# Designing a nanobody against a TonB C-terminal domain-containing protein

The target is a TonB C-terminal domain-containing protein from Acetobacteraceae.

Target sequence: MNAFFAKRGYVVLGCVLISACSPSPQVSAAGAGFTKSERVSGPNPYYPFEALKNGESAKVMLKVDVDRSGHPHNCRVDHSSNVHFNASALQFCQKSEFKAATMNGAAVEDVGRDFPVNYSSD

Starting nanobody, numbered sequentially along the chain: QVQLVESGGGLVQPGGSLRLSCAASGSTFSTYYMGWYRQAPGKQRELVAHINSNGATYYADSVKGRFTISRDNAKNTVYLQMNSLKPEDTAVYYCNEFRHEQHPNYNSLKNVIDSWGQGTQVTVSS

Folding the sequences together gives this model.
Amino acid sequence: MNAFFAKRGYVVLGCVLISACSPSPQVSAAGAGFTKSERVSGPNPYYPFEALKNGESAKVMLKVDVDRSGHPHNCRVDHSSNVHFNASALQFCQKSEFKAATMNGAAVEDVGRDFPVNYSSD
Amino acid sequence: QVQLVESGGGLVQPGGSLRLSCAASGSTFSTYYMGWYRQAPGKQRELVAHINSNGATYYADSVKGRFTISRDNAKNTVYLQMNSLKPEDTAVYYCNEFRHEQHPNYNSLKNVIDSWGQGTQVTVSS
């Protein structure tokens, strides 16, 4: 590799020279070298009281954007089998902390990662 | 596994008070949600009160204002203070826990009903 040697898989701050280039690189799950963000801490989700009383269950698929520092942003419901659980799932996502995603070892944003939350009652 | 032991039941007159205890043993008590359930003769078990690991509390309408759930994480114990008891409160009382599981592809919160304790009898009669 000759030109752009150290630039493979990087977008250096200073994108002011290329107006079409975003200064904040957003890397969705790509090929080799990408490691998605992982939840590492935060409070447990809660079971909504009325749903528990009524024996309800749910599968809630969220989307979340995780920044380079591992902080979640824009937690949002993608689909849900029972809307009564959406508030719990959103709060759980919003209060979670992540290990940031990496591209070739460097921290990058993880935009629109899947964040499923399942609720069951035996 | 977490083991739960209920205590503090007994016979009390209407208008009286009792304090139930649920002692838990295990390595993760502070991360579990705990709930109190009751089952009267011939009836289905019902959720009475619920406390999460952050101390937020929830109550069935039939007990709001009379019952108070609390937790002492240092003692791994959840309490149910029952005031202004009525004959309708006569039941066996149980505590239960919820488990949170984190996997690479999903998170789950499961009410573990299989872990019901022996319960503690509360009888409210004159």
């Amino acid at each position: 590799m000759n030109a752009f040697f150290a630039k493979r898989g990087y977008v250096v701050l200073g994108c002011v020279l290329i107006s079409a280039c975003s200064p904040s690189p957003q890397v969705s799950a790509a090929g080799a070298g990408f490691t998605k963000s992982e939840r590492v801490s935060g409070p447990n989700p809660y079971y909504p009281f009325e749903a528990l009383k009524n024996g309800e269950s749910a599968k809630v698929m969220l989307k979340v954007d995780v920044d380079r520092s591992g902080h979640p942003h824009n937690c949002r419901v993608d689909h849900s089998s029972n809307v009564h659980f959406n508030a719990s799932a959103l709060q759980f996502c919003q209060k979670s902390e992540f290990k940031a995603a990496t591209m070739n070892g460097a921290a990058v944003e993880d935009v629109g990662r899947d964040f499923p939350v399942n609720y069951s009652s035996d | 596994q977490v083991q739960l032991v209920e205590s503090g039941g007994g016979l009390v007159q209407p208008g009286g008070s009792l304090r139930l205890s649920c002692a838990a043993s295990g390595s993760t008590f502070s991360t579990y949600y705990m709930g109190w359930y009751r089952q009267a003769p011939g009836k289905q078990r019902e959720l009475v009160a619920h406390i999460n690991s952050n101390g937020a509390t929830y109550y069935a309408d039939s007990v709001k204002g009379r019952f108070t759930i609390s937790r002492d994480n240092a003692k791994n114990t959840v309490y149910l203070q029952m005031n202004s008891l009525k004959p309708e409160d006569t039941a066996v009382y149980y505590c239960n826990e919820f488990r949170h599981e984190q996997h690479p592809n999903y998170n789950s919160l499961k009410n573990v009903i299989d872990s019901w304790g022996q319960g503690t009898q509360v009888t409210v009669s004159s």

All structures and outcomes here come from computation, not from experiment.

## Trial 1: Q102A

Is complex formation predicted to be favoured or disfavoured by Q102A?

Result: Disfavoured. The substitution trims a polar CDR3 side chain to a methyl group. Neither version can be placed reliably on the target, so contacts offer no explanation. The starting design remains the current lead.

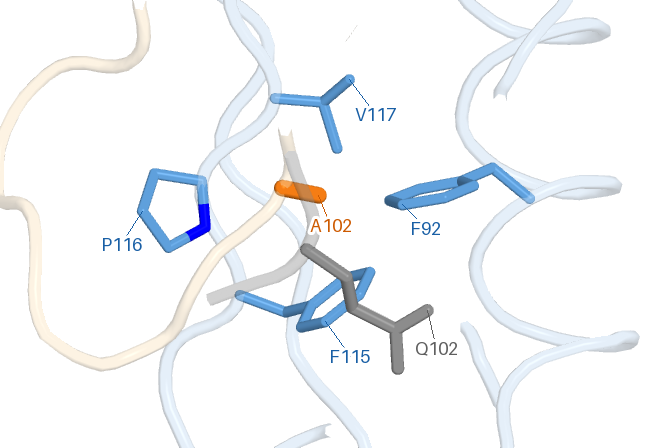
Q102A near target Phe92, Phe115, Pro116 and Val117, with the old side chain overlaid in gray, the new one in orange and target residues in blue. Only one of the repeated predictions is pictured each time, with dashes for its possible hydrogen bonds; the description keeps to bonds found in a majority of the models.

## Trial 2: N111D

Is the N111D variant predicted to be a poorer binder than the current lead?

Result: Yes, a poorer one. CDR3 gains a negative charge with little change in shape. There is still no dependable model of the complex to interpret, and the substitution is dropped.

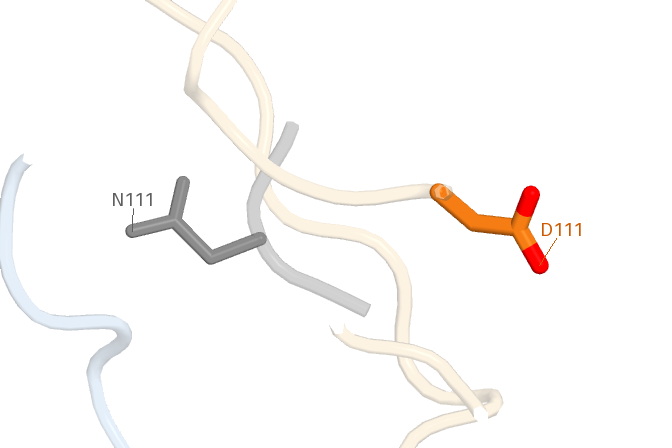
N111D in overlay, with no target residue near enough to draw.

## Trial 3: Y58D/K110R

Is Y58D/K110R expected to enhance or reduce affinity?

Result: Expected to enhance it. The nanobody now takes up a credible position, with Asp58 in CDR2 against target Phe49 and Arg110 in CDR3 forming a salt bridge to target Asp122. Arginine's guanidinium group pairs well with a carboxylate, though either substitution could account for the gain. Both are carried forward.

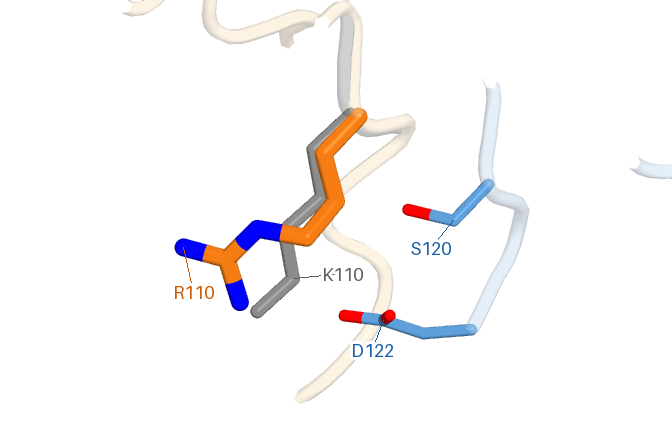
K110R beside target Ser120 and Asp122.

## Trial 4: N52T/Q102A

Does the N52T/Q102A variant show enhanced predicted affinity over the current lead?

Result: No, diminished. In the lead, Asn52 in CDR2 rests on target Tyr46, while Gln102 lies against target Arg39 and hydrogen-bonds to its side chain and backbone. Alanine cannot form those bonds, which may be part of why the variant has no clear placement. Neither substitution is kept.

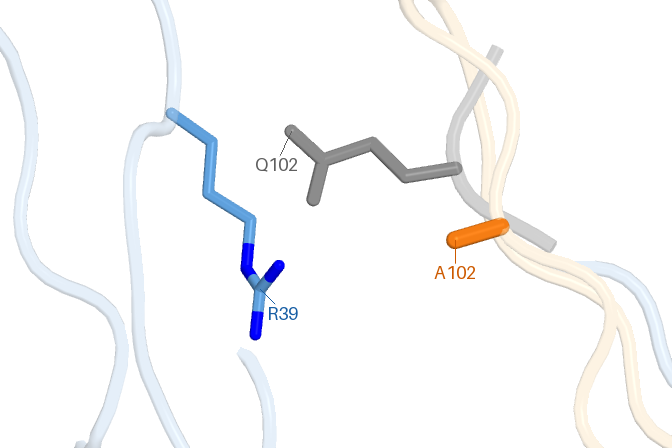
Q102A beside target Arg39.

## Trial 5: R110W

True or false: the R110W variant is predicted to bind less tightly than the current lead.

Result: True, far less tightly. A bulky, neutral indole cannot reproduce the salt bridge to target Asp122, and the arrangement of the complex becomes uncertain. This suggests that the charge pair matters, and Arg110 stays.

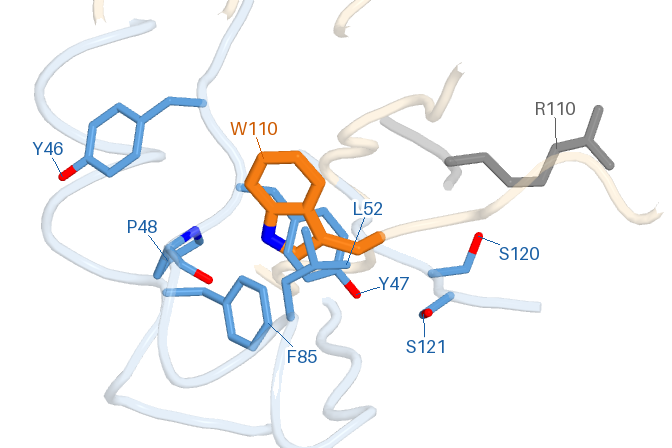
R110W overlaid on the earlier complex, with target residues including Tyr47, Leu52, Ser120 and Ser121.

## Trial 6: Y59L/F98G/N107L

Is the Y59L/F98G/N107L variant modelled as a stronger or weaker binder than the current lead?

Result: Stronger. In CDR3, Leu107 keeps the asparagine's contact with target Phe92 and its backbone hydrogen bonds to Pro116 and Asn118, and also reaches Pro45 and Val117. Leucine plausibly suits this nonpolar patch better than an amide. Gly98, also in CDR3, gives up the phenylalanine's contacts with target Tyr47 and Leu52, while CDR2 position 59 only grazes target Phe49 either way.

Elsewhere, binder Ser53 and Gln102 replace His100 in hydrogen-bonding to target Asn44, binder Pro104 meets target Glu38, and binder Tyr33 loses contacts with target Tyr46 and Tyr47. All three substitutions are kept, their separate contributions unknown.

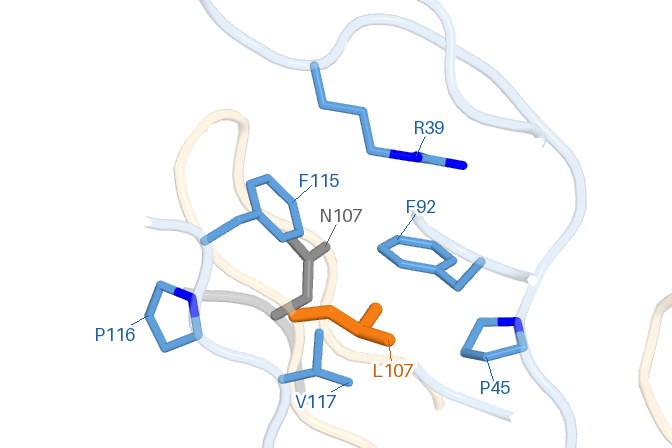
N107L among target residues including Pro45, Phe92, Pro116 and Val117.

## Trial 7: L59Y/P104G

Is complex formation predicted to be favoured or disfavoured by L59Y/P104G?

Result: Strongly disfavoured. In the lead, Pro104 in CDR3 sits against target Glu38 and shares a backbone hydrogen bond with Arg39, whereas Leu59 hardly reaches target Phe49. The variant has no reliable placement. Glycine may loosen a loop that proline holds in shape, but the two effects are not separated. Both substitutions are dropped.

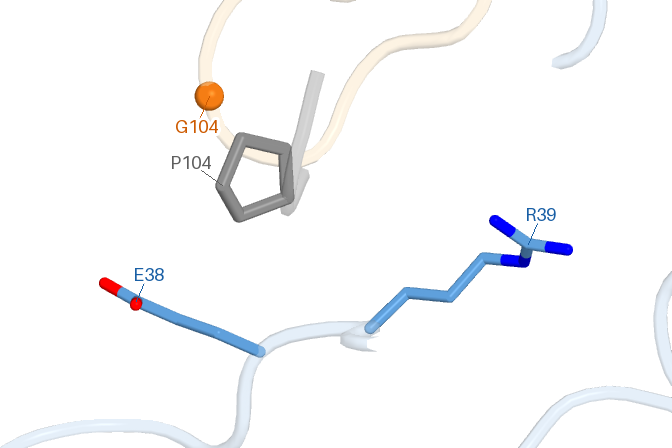
P104G overlaid on the earlier complex, beside target Glu38 and Arg39.

## Trial 8: S108R

Is the S108R variant predicted to be a poorer binder than the current lead?

Result: No, a better one. Serine and arginine alike only brush target Asn118 from this CDR3 position, so local contacts do not explain the gain. Further away, binder Tyr33 comes to rest on target Tyr47. Arg108 is carried forward.

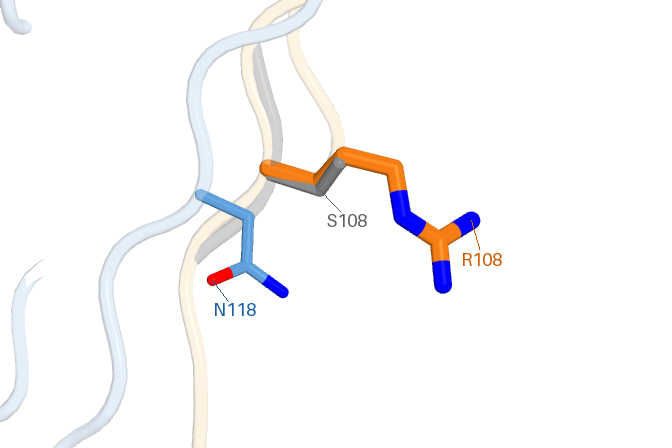
S108R beside target Asn118.

## Trial 9: Y106R

Is Y106R expected to enhance or reduce affinity?

Result: Expected to reduce it sharply. Tyr106 in CDR3 lies against target Pro116, and aromatic rings make good partners for proline. A flexible, charged arginine probably cannot offer the same surface, and no well-defined complex emerges. Tyr106 stays.

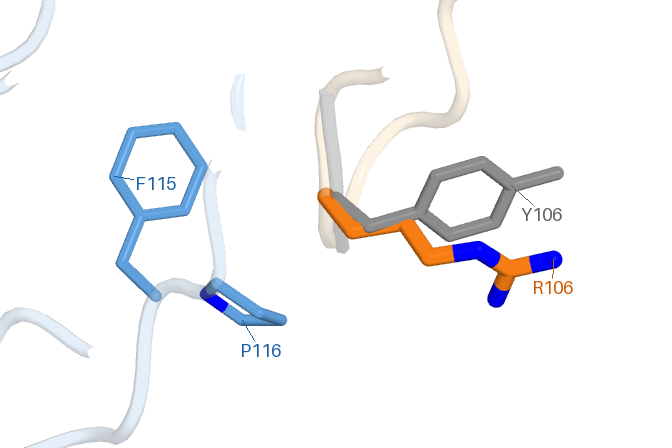
Y106R beside target Phe115 and Pro116.

## Trial 10: L109M

Does the L109M variant show enhanced predicted affinity over the current lead?

Result: Yes, enhanced. Like leucine, Met109 in CDR3 nestles among target Pro45, Tyr46, Tyr47 and Tyr119 and pairs its backbone with Asn118 and Ser120. Its backbone also gains a further hydrogen bond to Ser120, and binder Tyr33 replaces His50 against target Leu52. The unbranched, sulfur-containing side chain may fit the aromatic cluster more comfortably. This variant becomes the current lead.

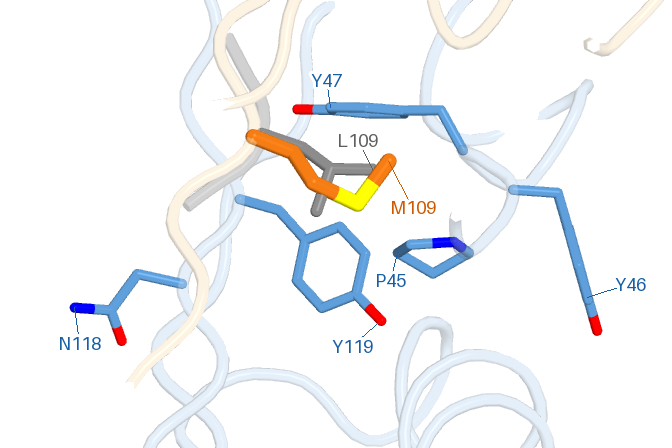
L109M among target Pro45, Tyr46, Tyr47, Asn118 and Tyr119.

## Trial 11: G98K

True or false: the G98K variant is predicted to bind less tightly than the current lead.

Result: True, much less tightly. Neither residue makes a lasting target contact, yet the nanobody shifts. Its Asn54 gains a contact with target Pro43, but framework Leu47 leaves target Lys53, and Pro104 loses target Glu38 and Arg39. The long lysine seems to act indirectly, and Gly98 stays.

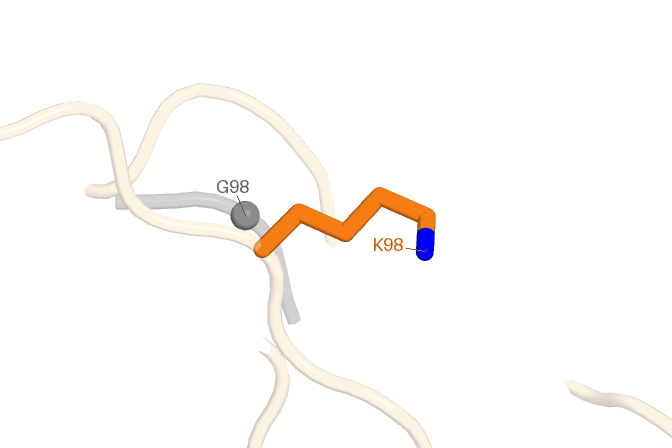
G98K in overlay, with no target residue close enough to show.

## Trial 12: A56I/M109L

Is the A56I/M109L variant modelled as a stronger or weaker binder than the current lead?

Result: Much weaker. In CDR2, Ile56 skims target Tyr46 and Gln91, where alanine makes no consistent contact. Leu109 loses target Tyr46 and the extra bond to Ser120, while binder Tyr33 trades target Leu52 for a hydrogen bond to the Pro45 backbone. This fits a preference for methionine, although Ile56 may add to the cost. Neither is kept.

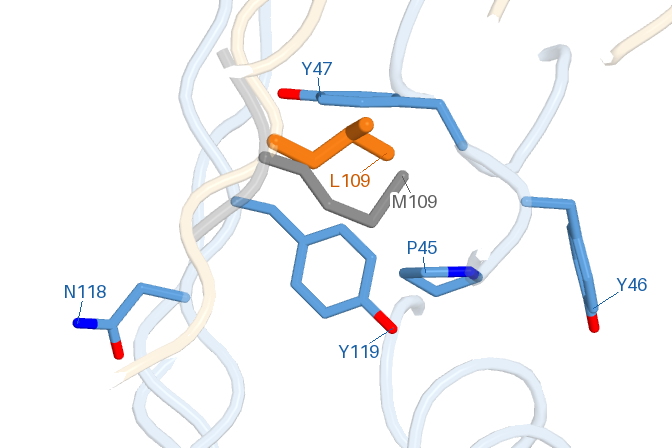
M109L among target Pro45, Tyr46, Tyr47, Asn118 and Tyr119.

## Trial 13: Y32I

Is complex formation predicted to be favoured or disfavoured by Y32I?

Result: Heavily disfavoured. Tyr32 in CDR1 leans on target Tyr47, whereas isoleucine touches Asn44 and Pro45. Binder Asn52 gains contact with target Tyr46 as Met109 loses it, and binder Asn111 parts from target Leu52. The contact between the two tyrosines may therefore help seat CDR3 as well. Tyr32 stays.

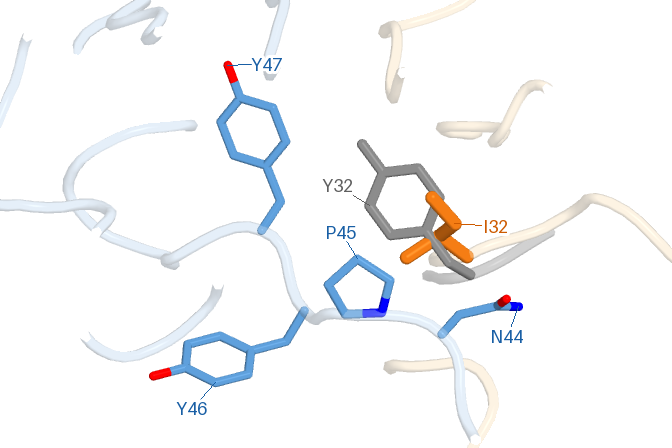
Y32I beside target Asn44, Pro45, Tyr46 and Tyr47.

## Trial 14: G98K/M109L/N111S

Is the G98K/M109L/N111S variant predicted to be a poorer binder than the current lead?

Result: Yes, far poorer. Lys98 now touches target Leu52 and forms a salt bridge to Asp122, but CDR3 slides along the target strand. The backbone of position 109 pairs with target Ser120 and Asp122 instead of Asn118 and Ser120. Position 111 leaves target Leu52, Ser120 and Ser121 to hydrogen-bond with Asp122.

Binder Pro104 also loses target Glu38 and Arg39, and Asn105 loses target Arg113. The new contacts apparently cannot compensate for the displaced loop, and the lead is unchanged.

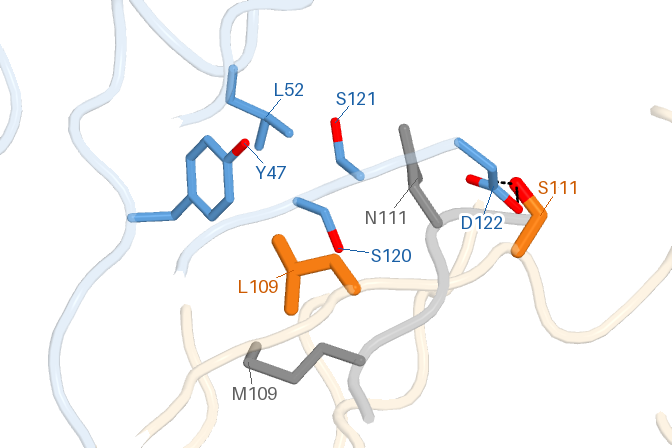
M109L/N111S in overlay, near target Tyr47, Leu52, Ser120, Ser121 and Asp122.

## Trial 15: N52T/Q102A/N111S

Is N52T/Q102A/N111S expected to enhance or reduce affinity?

Result: Expected to reduce it greatly. In the lead, Asn52 and Gln102 now make only glancing contact with target Tyr46 and Arg39, respectively. Asn111 is more engaged, touching target Leu52 and Ser121 and pairing backbones with Ser120. Shortening it may contribute to the variant's uncertain placement, but the other two substitutions are already unfavourable together in trial 4. All are dropped.

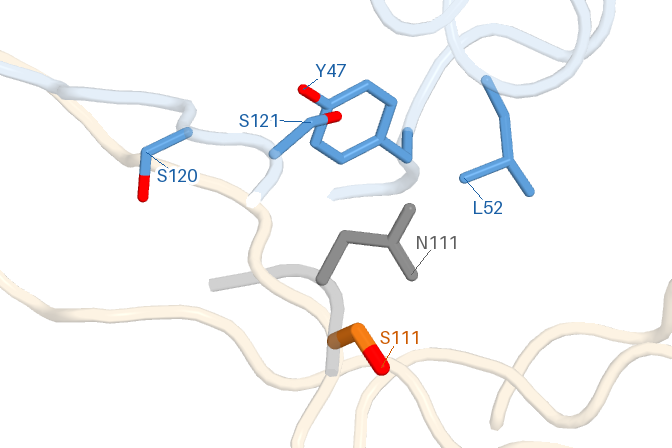
N111S overlaid on the earlier complex, near target Tyr47, Leu52, Ser120 and Ser121.

## Trial 16: H103P/M109L

Does the H103P/M109L variant show enhanced predicted affinity over the current lead?

Result: No, greatly diminished. His103 in CDR3 scarcely meets target Phe115, but proline would restrict the backbone just before Pro104. Leucine also replaces the methionine that sits in the target's tyrosine cluster. The variant cannot be positioned with confidence, and either change could be responsible. Neither is kept.

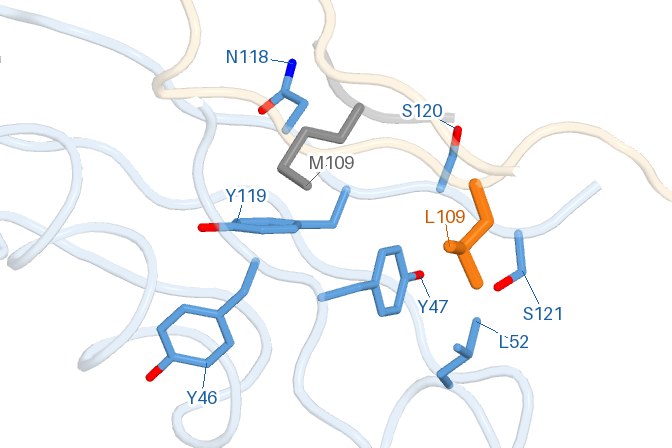
M109L overlaid on the earlier complex, with target residues including Tyr46, Tyr47, Tyr119 and Ser120.

## Trial 17: Y32L/L107I/R110Q

True or false: the Y32L/L107I/R110Q variant is predicted to bind less tightly than the current lead.

Result: True, by a wide margin. Ile107 preserves the leucine's contacts, but Leu32 loses target Tyr47, and Gln110 meets target Asp122 with a neutral hydrogen bond in place of the salt bridge. Those two losses are plausible causes, echoing trials 13 and 5, though neither is isolated here. The lead is retained.

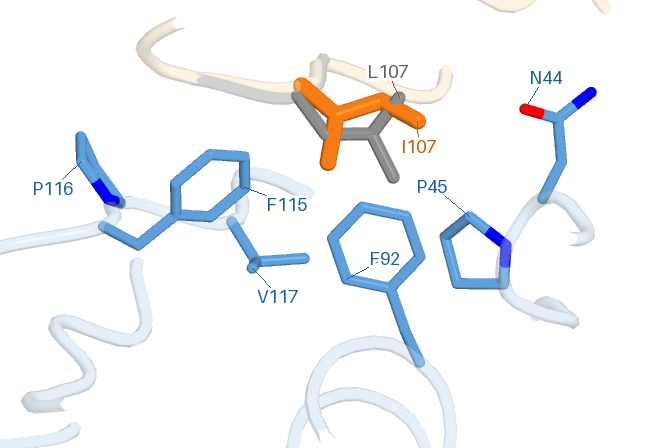
L107I among target residues including Pro45, Phe92, Pro116 and Val117.

## What the target wants from a binder

The best design is that of trial 10, which carries Y58D/Y59L/F98G/N107L/S108R/L109M/K110R. It is predicted to bind far better than the starting nanobody, with moderate confidence in the modelled interface.

Final sequence: QVQLVESGGGLVQPGGSLRLSCAASGSTFSTYYMGWYRQAPGKQRELVAHINSNGATDLADSVKGRFTISRDNAKNTVYLQMNSLKPEDTAVYYCNEGRHEQHPNYLRMRNVIDSWGQGTQVTVSS

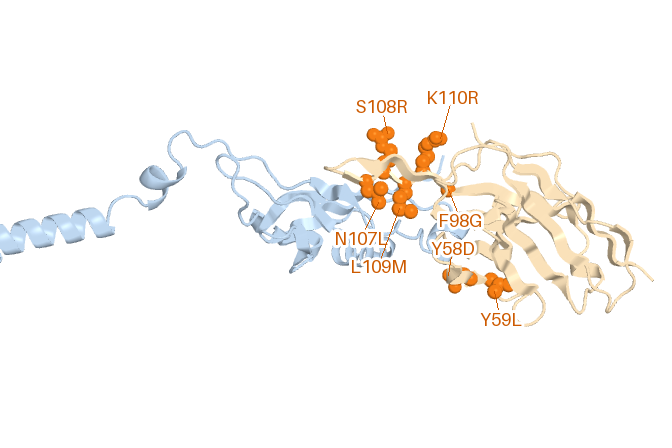
The whole final complex, with the target in pale blue, the binder in pale orange and side chains that differ from the start as orange spheres.

The predictions favour a CDR3 that runs along the target's strand, with binder positions 107, 109 and 111 making backbone hydrogen bonds to target Pro116, Asn118 and Ser120. The preferred side chains are an aromatic at 106 against target Pro116, a nonpolar residue such as leucine at 107 against target Pro45, Phe92 and Val117, methionine at 109 among the target's tyrosines, and arginine at 110 opposite target Asp122.

Around this core, the favoured design has Tyr32 on target Tyr47, Tyr33 on target Leu52, and Leu47, His50 and Asp58 on target Phe49. Binder Pro104 and Asn111 appear worth keeping, and Arg108 helps for reasons its contacts do not reveal.

The predictions disfavour replacing the aromatic rings at 32 and 106, removing the charge at 110, and placing lysine at 98. They also suggest avoiding changes that move CDR3 out of register, even when the move brings a new salt bridge.